# Designing a minibinder against Oweho_1499

The target, the Flavobacteriales nucleoid-associated protein Oweho_1499: MGDMMGQLKDAQQKMEETKERLKSITMVEESNNGKIKVTISAAREIKDIHIDESLLQDTEELSDNLVLTLNKAMEKANNVNESEMQGAAAGMMNMPGMGNLFGK

The starting binder, 81 residues long: SEEEEEEEELLSKMSDSQMRQLVKLIGKPILKIIGVKDEEELEEILEEIVEEALRKKGGKAIKVVFKVAKKVRKKLKKKKQ

The two are predicted to dock like this:
């Protein structure tokens, strides 16, 4: 009776594939008319930060705005991550032998 | 499960490893723009920033980058004179 082990392994593989896909879903949060750009993945990895050198004239304002932009980028990434994980969970409920146990 | 309804500051929830990476992502291009060209000196300054930043929380850790960069910029201007 190894079929249950195979189904468990398939579910684990699908979850791992989802986690890998999240790493390639990227988004950009901008501020200061595009002079601050934060690139982040749905896996919550900050990939790149661009800061225009003109903003270095007022580093206090730059640091405040960068912190705000970073928090917004993380929030956006969290929302996409949650949406993608919910979709993956829904897909696993449609796997053979799983969805029918709890009805539809 | 119980979740807080409060506005979350997500930077404060970063691990030390994540903050180390973030501080370097911000600091490296800034230090290069202000004139730090030697790669060994750049890495030394970045590690100084990381050490100080890890003693702080959230946005205050990010502000360490700019505090140290300002000191470095002053130092470089004095050498040119």
């Amino acid at each position: 009776m190894g079929d249950m082990m195979g189904q468990l392994k398939d579910a684990q593989q699908k979850m791992e594939e989802t986690k890998e896909r999240l790493k390639s879903i990227t988004m950009v949060e901008e501020s200061n008319n595009g002079k601050i750009k934060v690139t982040i993945s749905a896996a919550r990895e900050i990939k790149d930060i661009h800061i225009d050198e003109s903003l270095l004239q007022d580093t206090e304002e730059l640091s405040d705005n960068l912190v705000l932009t970073l928090n917004k980028a993380m929030e956006k990434a969290n929302n996409v991550n949650e949406s993608e994980m919910q979709g993956a969970a829904a897909g696993m409920m449609n796997m053979p032998g799983m969805g029918n146990l709890f009805g539809k | 499960s119980e979740e807080e309804e409060e506005e979350e500051e997500l930077l404060s929830k970063m691990s030390d490893s994540q903050m180390r990476q973030l501080v370097k992502l911000i600091g490296k291009p800034i230090l290069k723009i202000i004139g730090v060209k030697d790669e060994e000196e750049l890495e030394e300054i970045l590690e100084e920033i990381v050490e100080e930043a890890l003693r702080k929380k959230g946005g205050k850790a990010i502000k360490v980058v700019f505090k140290v960069a300002k000191k470095v910029r002053k130092k470089l201007k004095k050498k040119k004179q």

The site ran along the target's helical residues from Glu53 to Asn78, beside Ile46 in a loop and Ile49 and Ile51 in a strand. The binder faced it with an early loop and helices 1 and 3. All structures and binding effects here came from computer models, with nothing measured.

## The loop and the edges of the site

Round 1 changed the binder's glutamate 8 to serine, glutamate 9 to aspartate and glutamine 21 to asparagine. Only Glu9 had touched the target, brushing Asn71. The modelled interaction got stronger, and this became the best design so far. Ser8 grazed target Val67 and Asn71, Asp9 still brushed Asn71, and Asn21 made no lasting contact. Such faint contacts did not explain the gain.

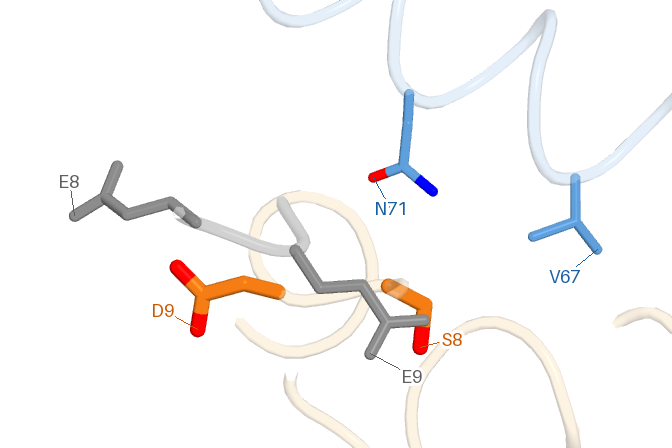
Glutamate 8 to serine and glutamate 9 to aspartate near target Val67 and Asn71, with old side chains gray, new ones orange and the target blue. These views use one predicted model apiece and draw its polar contacts as dashes; the discussion ignores those that don't recur across predictions.

Round 2 tried isoleucine 33 to leucine, glycine 59 to serine and lysine 63 to arginine. On the target, Ile33 had rested against Glu53 and Leu56, Gly59 had skimmed Val67, and Lys63 had touched Ser63 and formed a salt bridge with Asp64. The set was predicted to be tolerated, without a gain, and was not kept. Leu33 held the same partners, Ser59 met Val67 and Arg63 preserved the bridge, as suited conservative replacements.

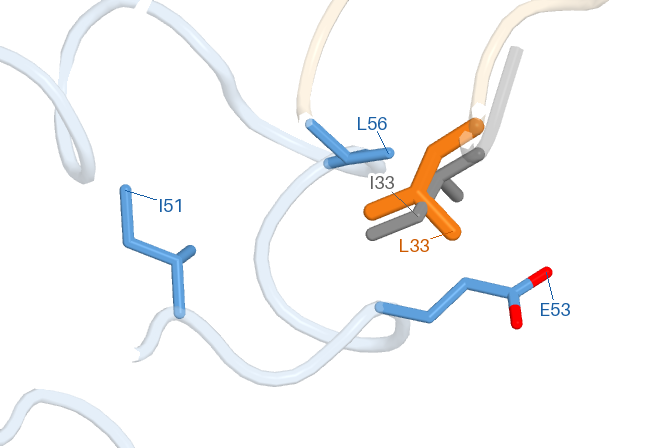
Isoleucine 33 to leucine beside target Ile51, Glu53 and Leu56.

## Helix 3 and its neighbours

Round 3 combined methionine 14 to tyrosine, lysine 63 to phenylalanine and phenylalanine 66 to valine. Met14 had lain on target Met74, Lys63 had paired with Asp64, and Phe66 had covered Leu62, Ser63 and Leu66. The modelled interaction got weaker. Tyr14 stayed on Met74, but uncharged Phe63 could form no salt bridge, and the smaller Val66 touched target Thr59 while losing Leu66. Either loss could have mattered.

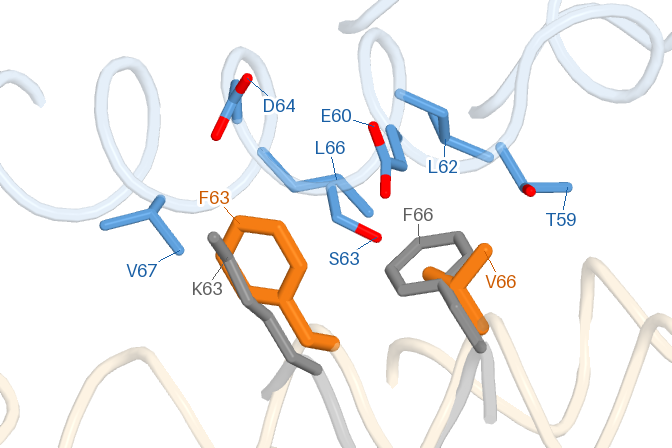
Phenylalanine 66 to valine and lysine 63 to phenylalanine near target Leu62, Ser63, Asp64 and Leu66.

In round 4, isoleucine 33 to leucine and lysine 63 to arginine returned with alanine 69 to isoleucine. The first two positions had contacted target Glu53, Leu56, Ser63 and Asp64, and Ala69 had no regular partner. Predicted binding was essentially unchanged, so the best design so far stood. Leu33 kept Leu56 and Ile69 stayed off the target. Arg63 again bridged to Asp64, suggesting that either positive side chain served.

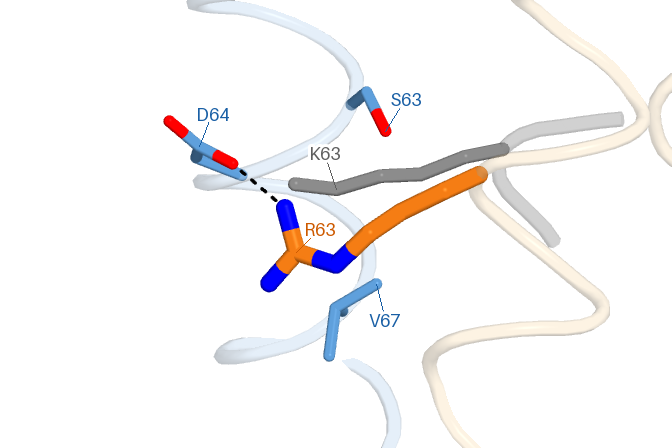
Lysine 63 to arginine beside target Ser63, Asp64 and Val67.

Round 5 made methionine 14 to leucine, leucine 25 to threonine and phenylalanine 66 to leucine, at positions touching target Met74, Ile46 and the Leu62 patch, respectively. This was predicted to be damaging. Leu14 hardly reached Met74, Thr25 shifted to Ile49, and the binder's Leu66 missed the target's Leu66, as valine had. Thinner hydrophobic packing was a plausible cause.

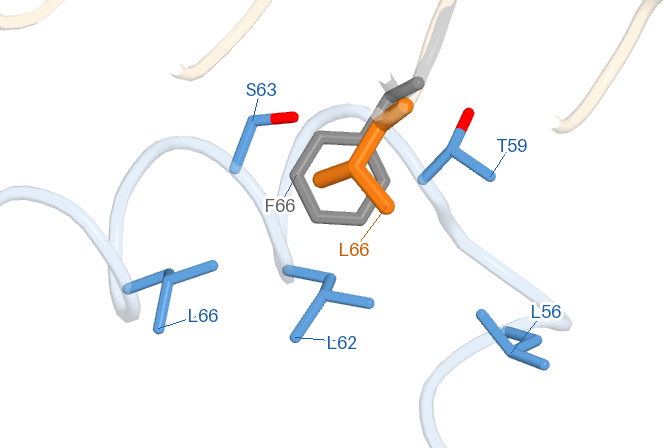
Phenylalanine 66 to leucine among target Thr59, Leu62, Ser63 and Leu66.

Round 6 brought glutamate 7 to leucine, leucine 25 to serine and arginine 73 to histidine. Glu7 had no stable contact, Leu25 had leaned on target Ile46, and Arg73 had hydrogen-bonded to the backbone of target Leu56. The modelled interaction got much weaker, with no reliable binding pose. Serine offered little hydrophobic surface and histidine lacked arginine's reach, though both explanations remained guesses.

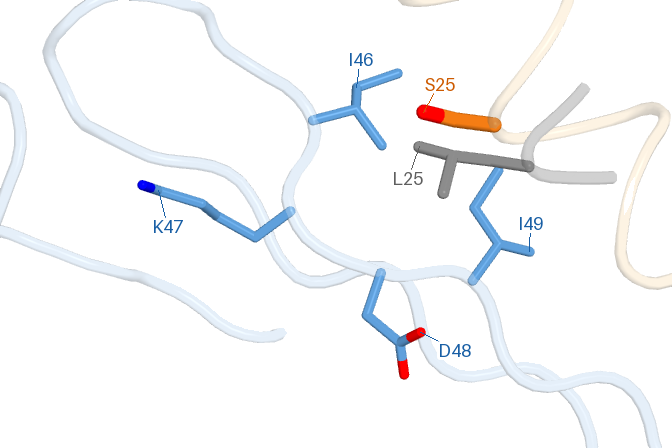
Leucine 25 to serine by target Ile46, Lys47, Asp48 and Ile49.

## The loop against Asn71 and Met74

Round 7 changed leucine 10 to arginine, leucine 11 to tyrosine and isoleucine 30 to valine. Their target partners had been Met74 and Glu75, Leu70 and Asn71, and Ile51 and Leu56, respectively. The combination was predicted to be severely damaging, and the binder could not be placed with confidence. Adding charge and bulk to adjacent leucine positions may have unseated the loop.

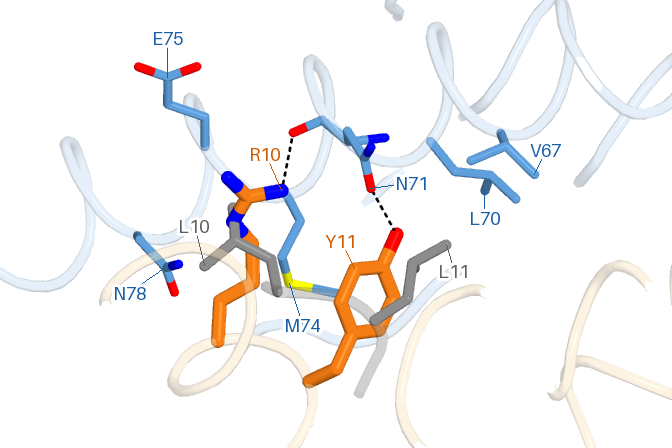
Leucine 10 to arginine and leucine 11 to tyrosine near target Leu70, Asn71, Met74 and Glu75.

Round 8 joined glutamate 7 to leucine with leucine 10 to phenylalanine and isoleucine 33 to lysine. Glu7 had been free, Leu10 had met target Met74 and Glu75, and Ile33 had met Glu53 and Leu56. The modelled interaction weakened sharply. Leu7 grazed Asn71, Phe10 kept only Met74, and Lys33 kept only Glu53. The binder's Leu11 and Met14 also lost their packing, so the loop's hold and the hydrophobic cover on target Leu56 probably both suffered.

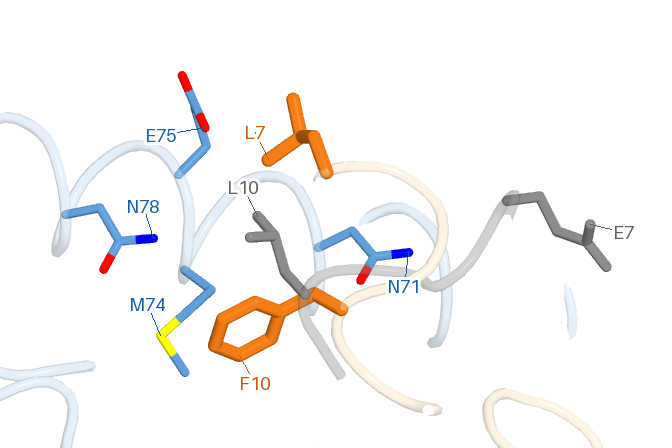
Leucine 10 to phenylalanine and glutamate 7 to leucine near target Asn71, Met74 and Glu75.

## Where helices 1 and 3 met the target

In round 9 the replacements were isoleucine 26 to leucine, isoleucine 33 to glutamine and arginine 73 to methionine. Ile26 had sat against target Ile49 and Leu66, Ile33 against Glu53 and Leu56, and Arg73 at the Leu56 backbone. They were predicted to be highly damaging. Leu26 retained both partners and Gln33 retained Leu56, but Met73 lost contact. Methionine's side chain cannot donate a hydrogen bond, which made it a leading suspect.

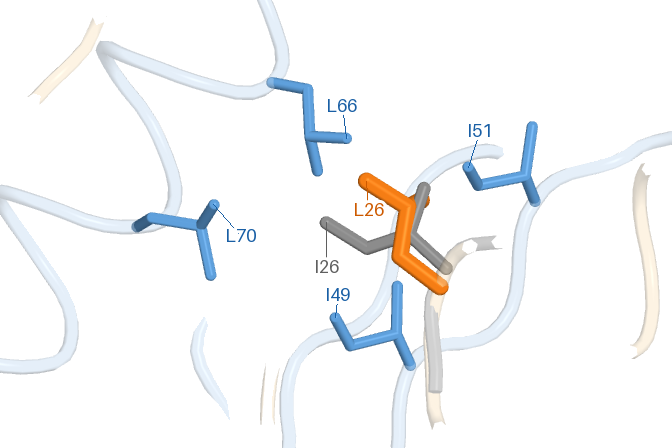
Isoleucine 26 to leucine among target Ile49, Ile51, Leu66 and Leu70.

Round 10 tested leucine 10 to asparagine, isoleucine 33 to alanine and phenylalanine 66 to tryptophan, where the old residues had touched the target around Met74, Leu56 and Leu62, respectively. The modelled interaction got weaker. Asn10 gained hydrogen bonds to target Asn71 and Asn78, and Trp66 gained one to the Thr59 backbone. However, Trp66 lost target Leu66, Ala33 kept only Leu56, and the binder's Ile30 and Arg73 lost their contacts. The new hydrogen bonds apparently could not compensate.

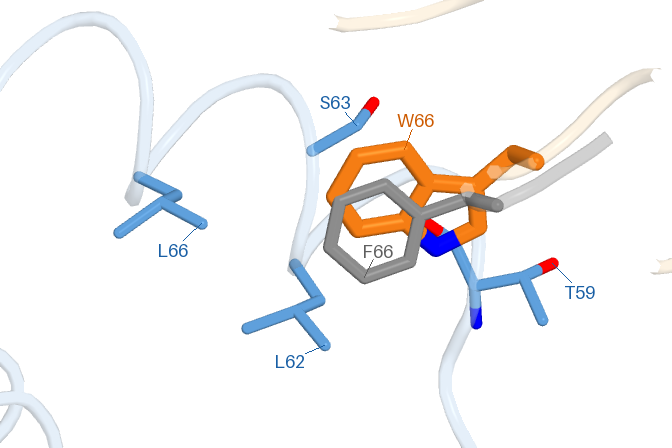
Phenylalanine 66 to tryptophan beside target Thr59, Leu62, Ser63 and Leu66.

Round 11 changed leucine 22 to phenylalanine, isoleucine 62 to valine and arginine 73 to tyrosine. Leu22 had spanned target Ile46 and Leu70, Ile62 had spanned Val67 and Leu70, and Arg73 had bonded to Leu56. A large loss of binding was predicted, and no dependable pose emerged. Reshaping both side chains around Leu70 may have spoiled the fit, though removing the arginine could also have done so.

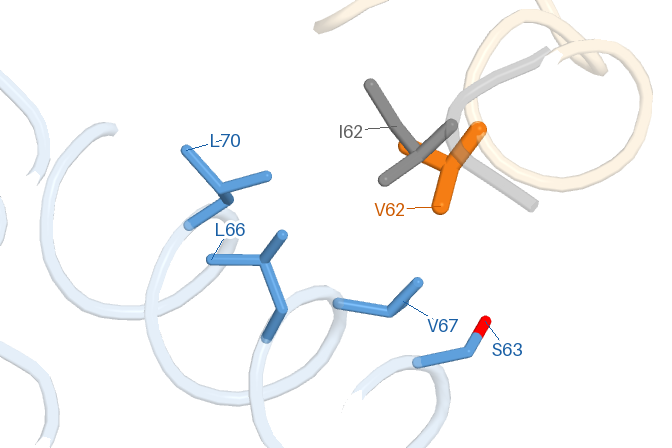
Isoleucine 62 to valine near target Leu66, Val67 and Leu70.

Round 12 tried serine 8 to leucine, isoleucine 62 to threonine and arginine 73 to lysine. Ser8 had skimmed target Val67 and Asn71, Ile62 had pressed on Val67 and Leu70, and Arg73 had reached Leu56. The modelled interaction became far weaker. Leu8 and Lys73 made no consistent contact, and Thr62 only brushed its two partners. Threonine was probably too small and polar for that patch, and lysine's charge did not preserve arginine's hydrogen bond.

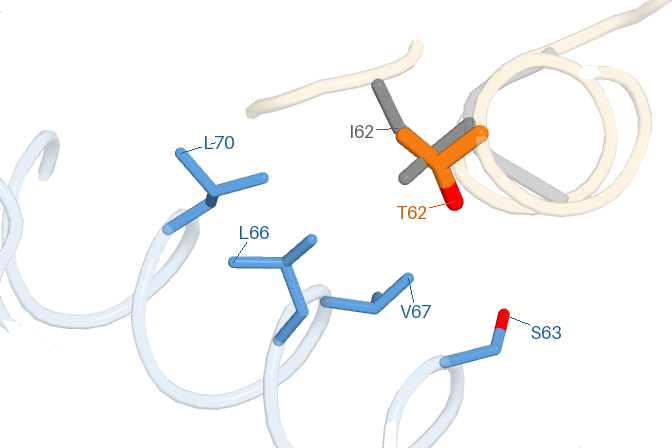
Isoleucine 62 to threonine near target Leu66, Val67 and Leu70.

## Helix 1 along the target's strand

Round 13 combined proline 29 to threonine, isoleucine 33 to leucine and alanine 69 to isoleucine. Only Ile33 had regular target partners, Glu53 and Leu56. The set was predicted to be advantageous and became the best design so far. Thr29 grazed Ile49, Leu33 lay against Ile51 and Leu56, and Ile69 remained off the target. The binder's Leu25 gained Ile49, while its Ile30 lost Leu56. Removing a proline may have let helix 1 settle along the strand. The other two replacements had brought no gain in round 4, but Thr29 was never tested alone.

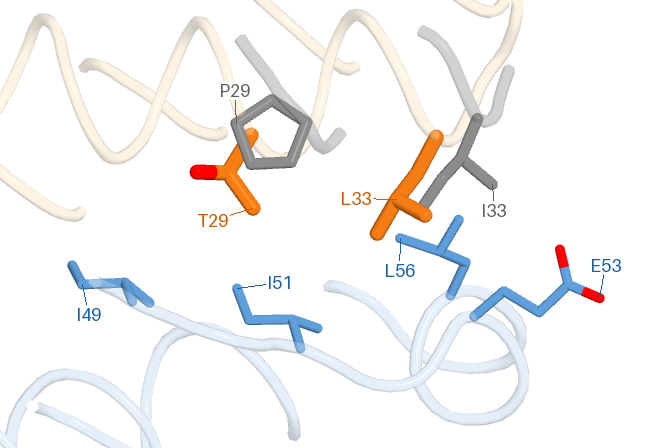
Isoleucine 33 to leucine and proline 29 to threonine beside target Ile49, Ile51 and Leu56.

Round 14 made leucine 10 to isoleucine, leucine 25 to aspartate and leucine 33 to methionine. On the target, Leu10 had touched Asn71, Met74 and Glu75, Leu25 had covered Ile46, Asp48 and Ile49, and Leu33 had met Ile51 and Leu56. The modelled interaction weakened. Ile10 kept every contact and Met33 traded Ile51 for Glu53, but Asp25 disengaged. A carboxylate likely suited neither the isoleucines nor the acidic Asp48.

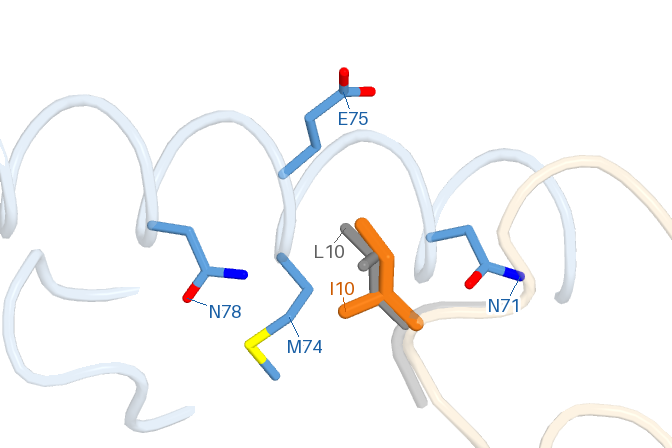
Leucine 10 to isoleucine near target Asn71, Met74 and Glu75.

Round 15 involved aspartate 9 to glutamate, leucine 25 to alanine and arginine 73 to lysine, whose target contacts had been Asn71 (faintly), the Ile46 to Ile49 stretch and the Leu56 backbone. This was predicted to be very damaging. Glu9 still brushed Asn71, Ala25 scarcely reached Ile49, and Lys73 grazed Leu56 without a hydrogen bond. Losing two anchors together was the likely reason.

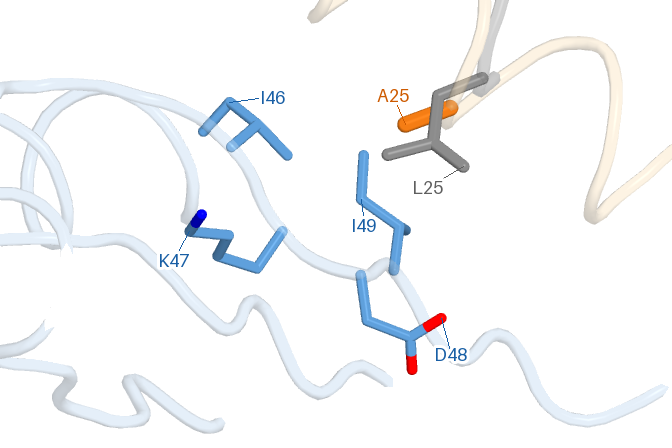
Leucine 25 to alanine beside target Ile46, Asp48 and Ile49.

Round 16 changed leucine 25 to arginine, isoleucine 30 to glutamate and leucine 33 to histidine. Together the old residues had covered target Ile46, Asp48, Ile49, Ile51 and Leu56. The modelled interaction got much weaker, leaving no trustworthy pose. Three charged or polar groups were presumably a poor match for this largely hydrophobic strip.

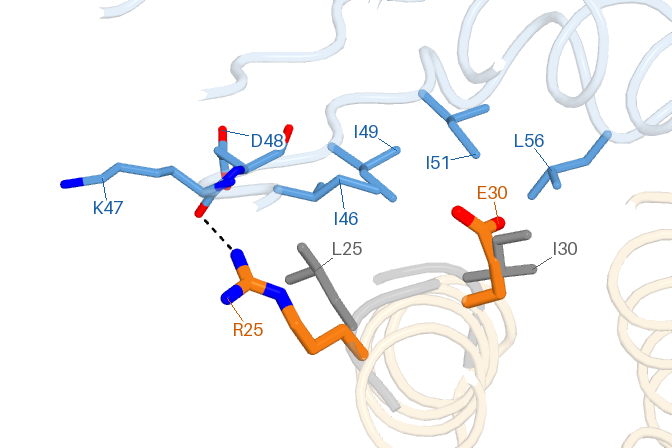
Leucine 25 to arginine and isoleucine 30 to glutamate along target Ile46, Ile49, Ile51 and Leu56.

Round 17 grouped aspartate 9 to threonine, isoleucine 26 to arginine and lysine 63 to glycine. Asp9 had brushed target Asn71, Ile26 had sat between Ile49 and Leu66, and Lys63 had bridged to Asp64. The prediction was strongly damaging, with the binder's placement uncertain. Arginine would have put a charge among hydrophobic side chains, while glycine would have removed the bridge and perhaps loosened helix 3.

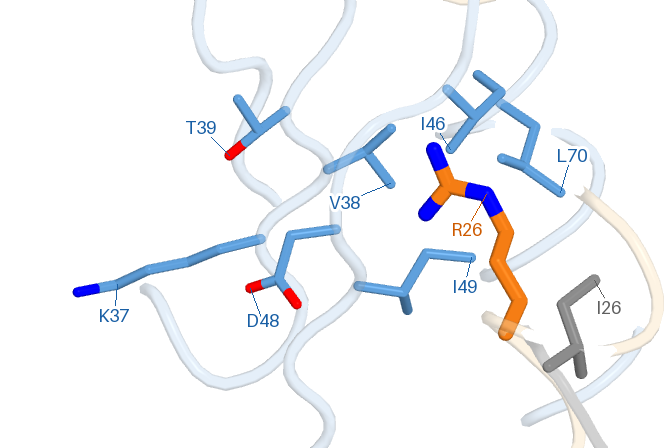
Isoleucine 26 to arginine, overlaid on the earlier design's pose, near target Ile46, Ile49 and Leu70.

## The rim by Glu75 and Asn78

Round 18 tried leucine 10 to tyrosine, glutamine 18 to glutamate and glycine 59 to alanine. Leu10 had touched target Asn71, Met74 and Glu75, while Gln18 had skimmed Arg44 and Gly59 had skimmed Val67. The set was predicted to be tolerated, with no improvement, and was not adopted. Tyr10 kept its predecessor's contacts and added Asn78, Ala59 met Val67, and Glu18 lost touch. The binder's Ile62 let go of Leu70, so gains and losses may have cancelled.

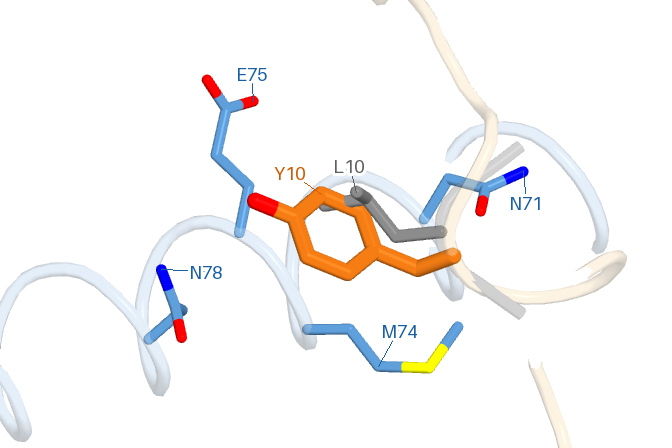
Leucine 10 to tyrosine beside target Asn71, Met74, Glu75 and Asn78.

## The interface as a whole

The best design overall came from round 13 and carried Ser8, Asp9, Asn21, Thr29, Leu33 and Ile69: SEEEEEESDLLSKMSDSQMRNLVKLIGKTILKLIGVKDEEELEEILEEIVEEALRKKGGKAIKVVFKVIKKVRKKLKKKKQ

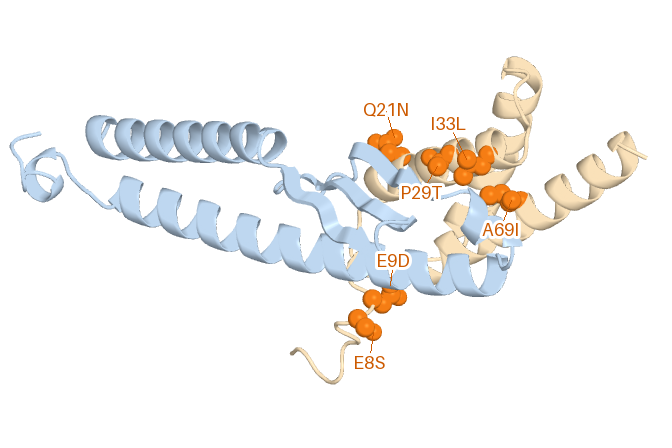
The final complex, with the target pale blue, the binder pale orange and side chains changed from the start as orange spheres.

Its interface was modelled confidently, and it was predicted to bind more strongly than the start. Because replacements always came in threes, the lessons for single positions remained inferences.

The predictions favored hydrophobic binder residues at 22, 25, 26, 30 and 33 over target Ile46, Ile49, Ile51, Leu56, Leu66 and Leu70. On helix 3, they favored Ile62 against target Val67 and Leu70, Phe66 reaching target Leu66, lysine or arginine at 63 opposite target Asp64, and Arg73 bonded to the target's Leu56 backbone. In the loop, the binder's Leu10, Leu11 and Met14 held the target's Leu70 to Glu75 stretch, with room for tyrosine at 10. Designs fared worse in the models when they put charges on helix 1's hydrophobic face, shrank Leu25 or Ile62, or replaced Phe66 or Arg73.